# Reading a nanobody interface with a PIN family toxin

Our starting design is a 120-residue nanobody, modelled with its CDR2 and CDR3 loops against a bacterial protein, the putative PIN family toxin component of a toxin-antitoxin system.

Starting nanobody: QVKLQQSGGGLVQPGGSLRLSCAASESIENINVVGWYRQAPGNQRELVATIISEDLINYADSVKGRFTISRDNAKNTVYLQMNNLEPGDTAVYYCNLQRLISSRRTAEYWGQGTQVTVSS

Target: MKAVLDTSVLVSGIFWGGQPLKLLELWKKDEIDLLASESILDEYLRTIHRLAQQANRLDLYRAWALMLPSRLRLVTVKKSFKLCRDHDDDMFIDCAISGKAHYIVTGDRDLLVLKQVMSVRIADVKNFLLLI

A model of the two together, with the target as the first chain:
Amino acid sequence: MKAVLDTSVLVSGIFWGGQPLKLLELWKKDEIDLLASESILDEYLRTIHRLAQQANRLDLYRAWALMLPSRLRLVTVKKSFKLCRDHDDDMFIDCAISGKAHYIVTGDRDLLVLKQVMSVRIADVKNFLLLI
Amino acid sequence: QVKLQQSGGGLVQPGGSLRLSCAASESIENINVVGWYRQAPGNQRELVATIISEDLINYADSVKGRFTISRDNAKNTVYLQMNNLEPGDTAVYYCNLQRLISSRRTAEYWGQGTQVTVSS
């Protein structure tokens, strides 16, 4: 099972726990593969750094900055499809298509209303965890 | 757009307590970071406390052990409990709420400010 996470899902698992944390635990056990482009990885790291800095927990940022590049399946994106109303979200679609992901996992309603793009399904965390 | 209404300030004697409230016009379940800041006359605004989660809380050294930040999602309200107040705590206090939309988009909301005065 290959998936692309939007940034809010990843950081929710890191900082808030809950269902997003359960998804990250499956990934750490190699039960799912998480795909990311260079642009997505950069957004992950910047967002984690900002939150960790606000909590005075840069140790948390450093741990994730070491792990993410080594554990994510990095994807080279060749084409942007420009499908989203918010073009900042196009990178998740572009990565998922280029990497042949099965899912994009997101809480963003603008992505969720698409339901599917080509062979890639779009689901929230709760529904994704029910399907696997 | 989230609008914030602050209350709970006032005049208090040294050693006293106040609880600041910051009520939001909408649900705060989507709020990722809550902060309290203060500004005394002639000074820059400084961080007092931040909370991301129950395990990720930061306090300025000057308020550690005396102040407690919290949030109540059911009431859409964030709090700063201030105990053992000192004259140096005299300032206008501001609440700040942040919602992460993406790495490039953060919605940020500020309260109007609440005066706290600590004097005998």

CDR2 lies across target F15, W16 and the stretch from Q54 to R57, while CDR3 reaches the acidic target residues E43, D86 and D88. Numbering runs sequentially along each chain, without an antibody scheme. Every structure and binding effect here is computed, not measured. Each variant is compared with the parent sequence, the best design up to that point.

## CDR2 and its surroundings

Problem: Binder L56 rests against target F15, A55 and R57. Does the L56I variant show enhanced predicted affinity over the parent sequence?

Solution: No, greatly diminished. The complex cannot be placed reliably. Isoleucine is the same size as leucine, so its branching next to the backbone may be the difficulty.

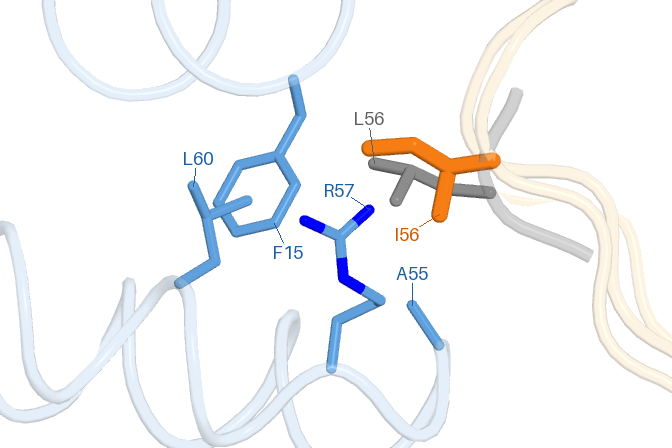
L56I near target F15, A55 and R57, with the old side chain gray, the new one orange and target residues blue. Throughout, dashed lines are the polar contacts of just the one model drawn; the text counts only contacts that most of the models share.

Problem: Binder N32 grazes target W16, and binder Q98 hydrogen-bonds to target Q54. Would N32Q/Q98R bind better or worse than the parent sequence?

Solution: Far worse, by prediction, with no dependable pose. Both side chains lengthen and might crowd the interface, but we cannot separate their effects.

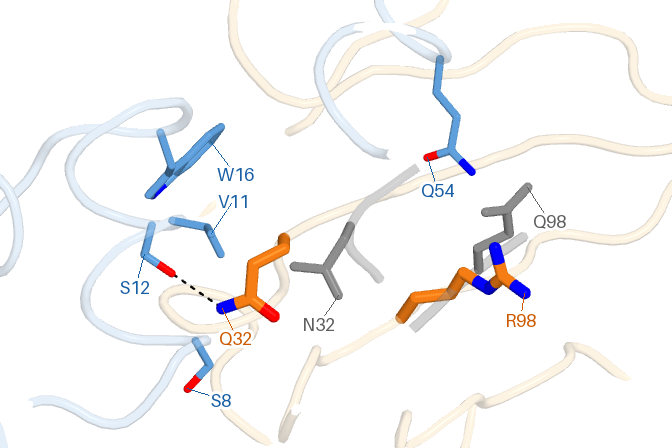
N32Q/Q98R with target S12, W16 and Q54.

Problem: What's the verdict on S53G/L56M? Binder S53 hydrogen-bonds to the backbone of target F15, a residue that binder L56 also touches.

Solution: Unfavourable, with weaker predicted binding and an uncertain pose. Losing the serine hydroxyl could matter, as could extra flexibility at either position.

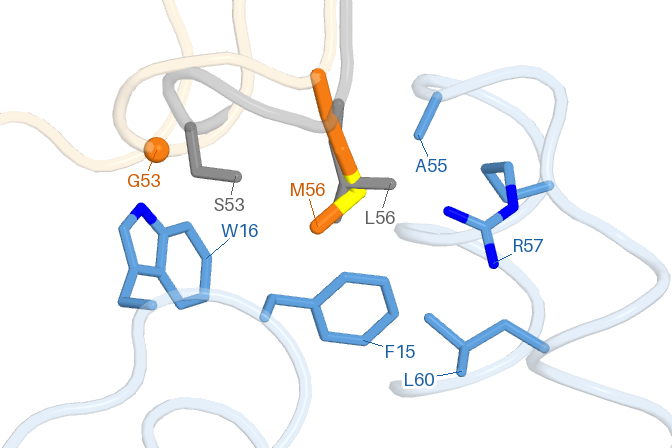
S53G/L56M with target F15, W16, A55 and R57.

Problem: L56Y puts a ring where leucine meets target F15, A55 and R57. Can you tell me whether it binds more tightly or more loosely?

Solution: More tightly, the prediction says. Tyrosine keeps those neighbours and reaches target L60, probably covering this largely hydrophobic patch more fully. L56Y enters the parent sequence.

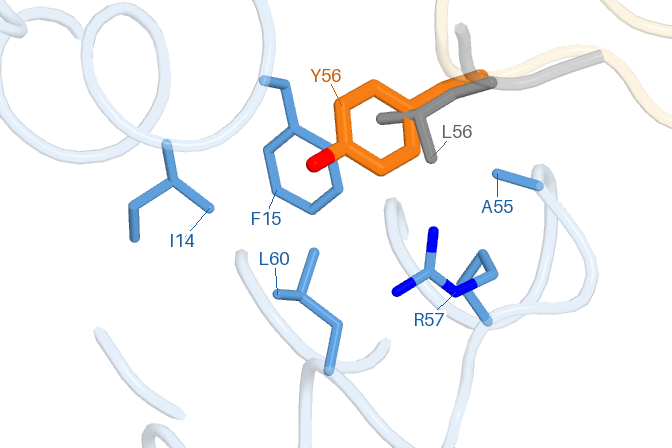
L56Y with target F15, A55, R57 and L60.

Problem: Binder Y56 now occupies that patch, while binder S102 has no lasting target contact. Does Y56I/S102T enhance affinity?

Solution: No, predicted affinity falls sharply, and no clear pose emerges. Isoleucine at 56 also fares badly alone, making it the likelier cause, though S102T may contribute.

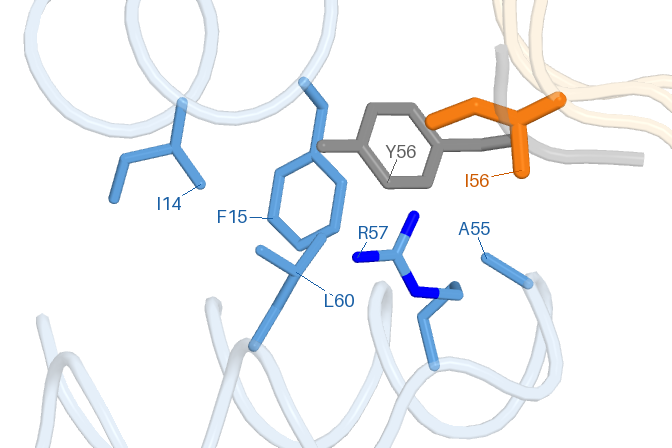
Y56I with target F15, A55, R57 and L60.

Problem: S53Y replaces the serine bonded to the backbone of target F15. Would this variant bind better or worse?

Solution: Much worse, as computed. We have no trustworthy geometry, but tyrosine is probably too long to put its hydroxyl where serine's sits.

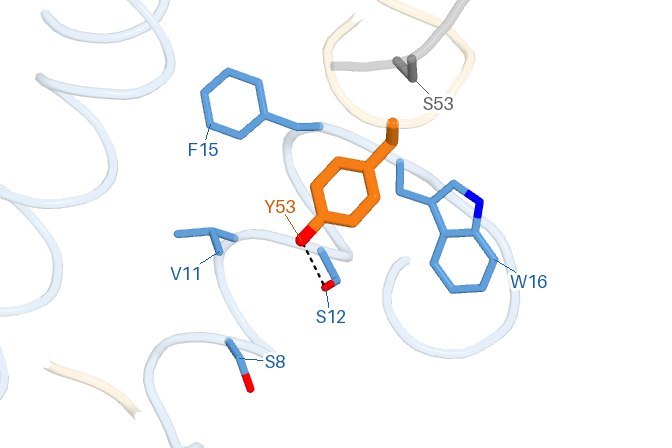
S53Y with target S12, F15 and W16.

## The flanks of CDR2 and the tip of CDR3

Problem: Binder T50 hydrogen-bonds to the backbone of target Q54. Binder R104 forms a salt bridge with target E43, touches D88 and lies near the target's like-charged R46. What's the verdict on T50I/R104W?

Solution: Unfavourable: predicted binding weakens. I50 merely leans on target Q54, while W104 contacts target E43 and hydrogen-bonds to D88. Nearby, target Q54 loses its hydrogen bond to binder Q98 and gains one to binder N58. The new contacts may not repay the lost polar pairings.

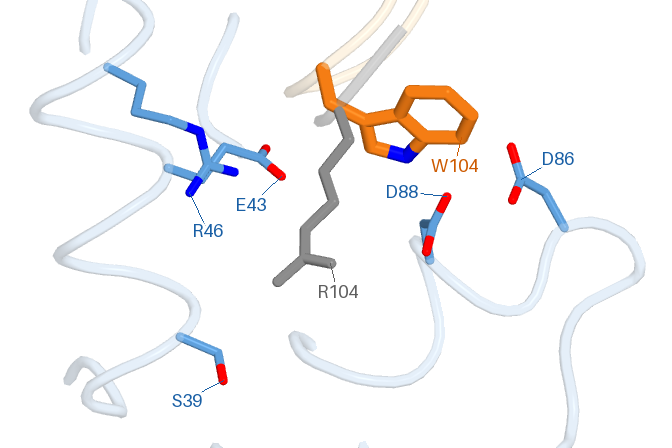
R104W with target E43, R46, D86 and D88.

Problem: Binder V33 only brushes target L51 and Q54, while binder Y56 covers the patch around target F15 and L60. Does V33L/Y56L bind more tightly or more loosely?

Solution: Far more loosely in the prediction, with the pose unresolved. Returning to leucine undoes the earlier gain, and the size of the drop suggests that bulk at 33 may cost something too.

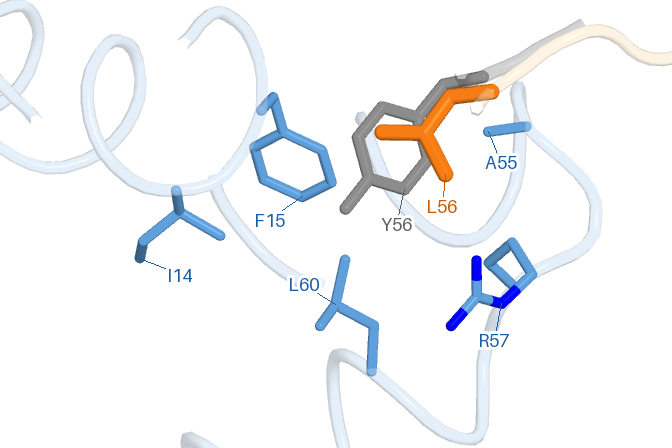
Y56L with target F15, A55, R57 and L60.

Problem: Binder I57 makes only glancing contact with target A55. Does I57G show enhanced affinity over the parent sequence?

Solution: No, the computed affinity is greatly diminished. Glycine skims target A55 and N56, and binder I52 gains contact with A55, so the contacts do not explain it. Perhaps isoleucine helps hold CDR2 in shape.

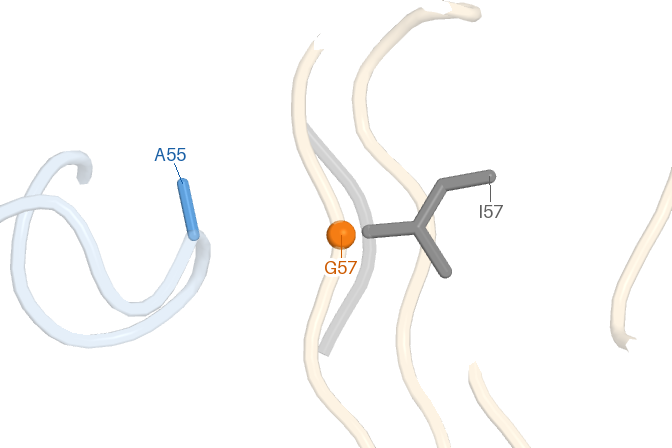
I57G beside target A55.

Problem: Binder S103 and R104 both engage target E43, by a hydrogen bond and a salt bridge respectively. Would S103L/R104A bind better or worse?

Solution: Worse, we predict. L103 now meets target D6, D89, F92, D108 and L111, A104 touches target T7 and E43, and binder S102 hydrogen-bonds to target D108. Despite these additions, nonpolar side chains are probably a poor trade on so acidic a surface.

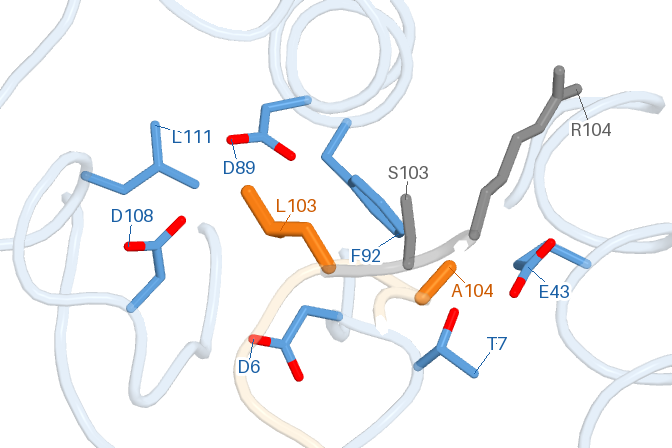
S103L/R104A with target D6, E43, D89, F92 and D108.

## CDR2 along target F15 and A55

Problem: Binder S53 bonds to the target's F15 backbone, and binder N58 lies against target A55 and N56. What's the verdict on S53E/N58Q?

Solution: Strongly unfavourable for predicted binding, and no convincing pose is found. Both replacements lengthen a short polar side chain, and one adds charge. Either could spoil a close fit.

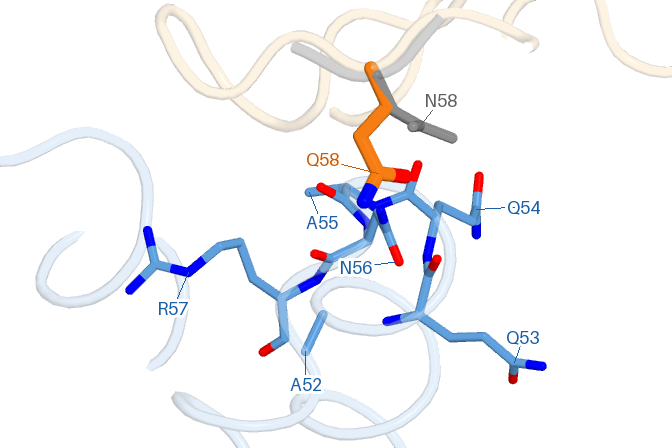
N58Q, with the variant laid onto the earlier design's pose, near target Q54, A55 and N56.

Problem: N58T alone changes that same neighbour of target A55 and N56. Would you say it binds more tightly or more loosely?

Solution: Much more loosely, by prediction. The binder's placement is uncertain, but threonine branches early and lacks the amide, so it may not reproduce asparagine's fit.

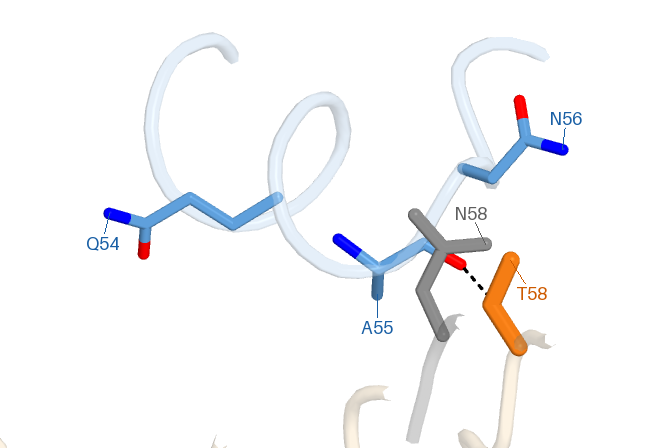
N58T with target Q54, A55 and N56.

Problem: Binder I52 nestles among target F15, W16 and L51, and its backbone hydrogen-bonds to W16. Does I52A enhance affinity?

Solution: No, modelled affinity drops steeply, leaving no reliable pose. Alanine could still offer the backbone bond, so the likely loss is hydrophobic filling.

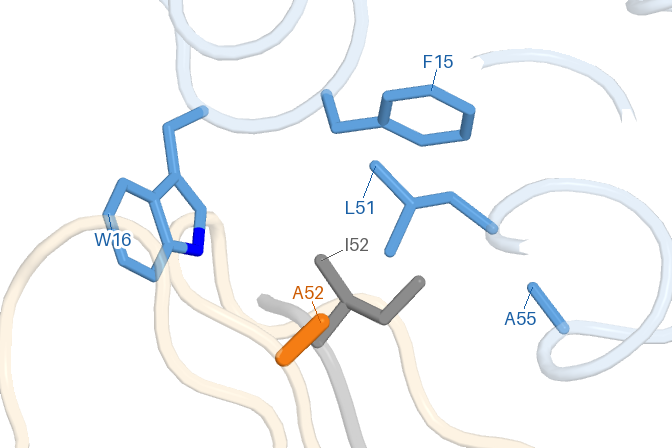
I52A, with the variant laid onto the earlier design's pose, near target F15, W16 and L51.

## CDR1 and the adjoining loops

Problem: Binder I31 lightly touches target W16, and binder Q98 hydrogen-bonds to target Q54. Would I31A/Q98E bind better or worse?

Solution: Better than the parent sequence, as computed. E98 keeps the hydrogen bond and adds a salt bridge to target R50, while A31 just grazes target S12 and W16. Charge pairing is a plausible reason, though neither replacement is tested alone. Both carry forward.

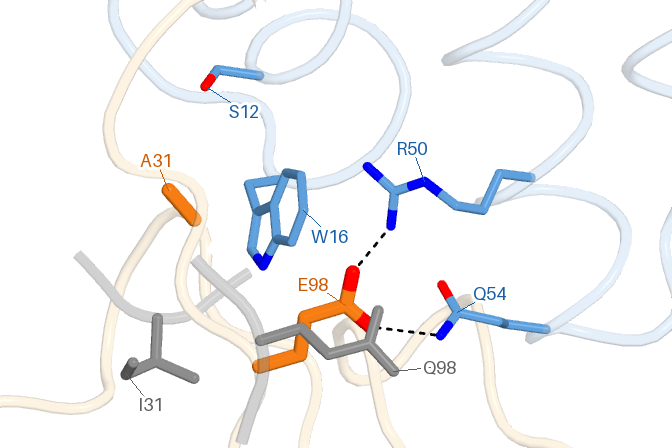
I31A/Q98E with target S12, W16, R50 and Q54.

Problem: Binder N30 scarcely reaches target W16, while binder Y56 sits against target F15, A55, R57 and L60. What's the verdict on N30M/Y56F?

Solution: Favourable: predicted binding improves, and both replacements stay. M30 settles against target S12, W16 and P20, and F56 retains tyrosine's partners without the hydroxyl. Binder S53 and L100 also gain contact with target W16, although L100 leaves target S8. Better burial of that tryptophan may explain the gain, but we cannot divide the credit.

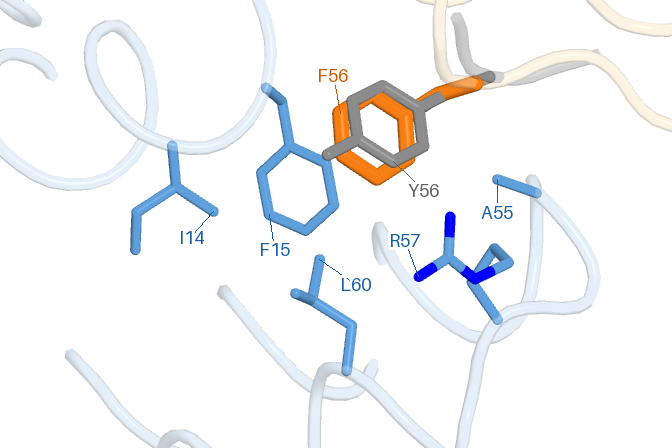
Y56F with target F15, A55, R57 and L60.

## The whole interface

The best design overall is N30M/I31A/L56F/Q98E. It is predicted to bind far better than the start, with moderate confidence in its modelled interface.

Final nanobody: QVKLQQSGGGLVQPGGSLRLSCAASESIEMANVVGWYRQAPGNQRELVATIISEDFINYADSVKGRFTISRDNAKNTVYLQMNNLEPGDTAVYYCNLERLISSRRTAEYWGQGTQVTVSS

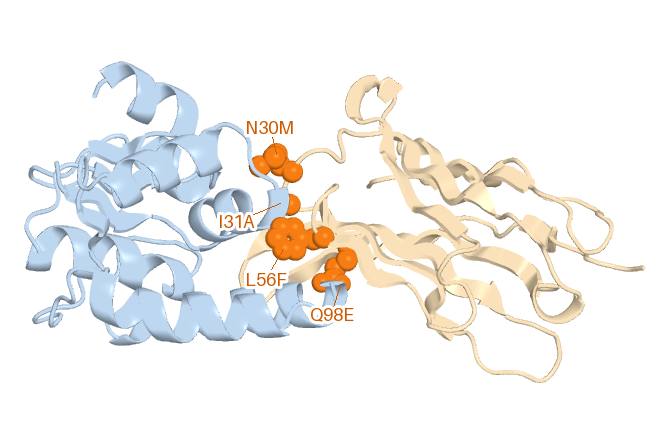
The final complex, with the target pale blue, the binder pale orange and side chains that differ from the start as orange spheres.

So what does this target want? The predictions favour a close CDR2 fit around target F15 and W16. On the binder, that means the hydrophobic bulk of I52, a small hydrogen-bonding serine at 53, and an aromatic ring at 56 that reaches target L60. They also favour keeping binder I57 and N58.

Beyond CDR2, the evidence comes from paired replacements. It supports binder methionine at 30 beside target W16 and P20, alanine at 31, and glutamate at 98 beside target Q54, although the salt bridge to target R50 is absent from the final model. The CDR3 tip appears best kept polar and positive: binder R104 finally pairs with target D88, and the untested binder R105 with target D86.

The predictions discourage isoleucine at binder position 56, alanine at 52, bulk at 53, glycine at 57 and threonine at 58. Both variants that remove binder R104 also lose predicted affinity despite making new contacts, so ask whether a contact's chemistry suits the surface before you welcome it.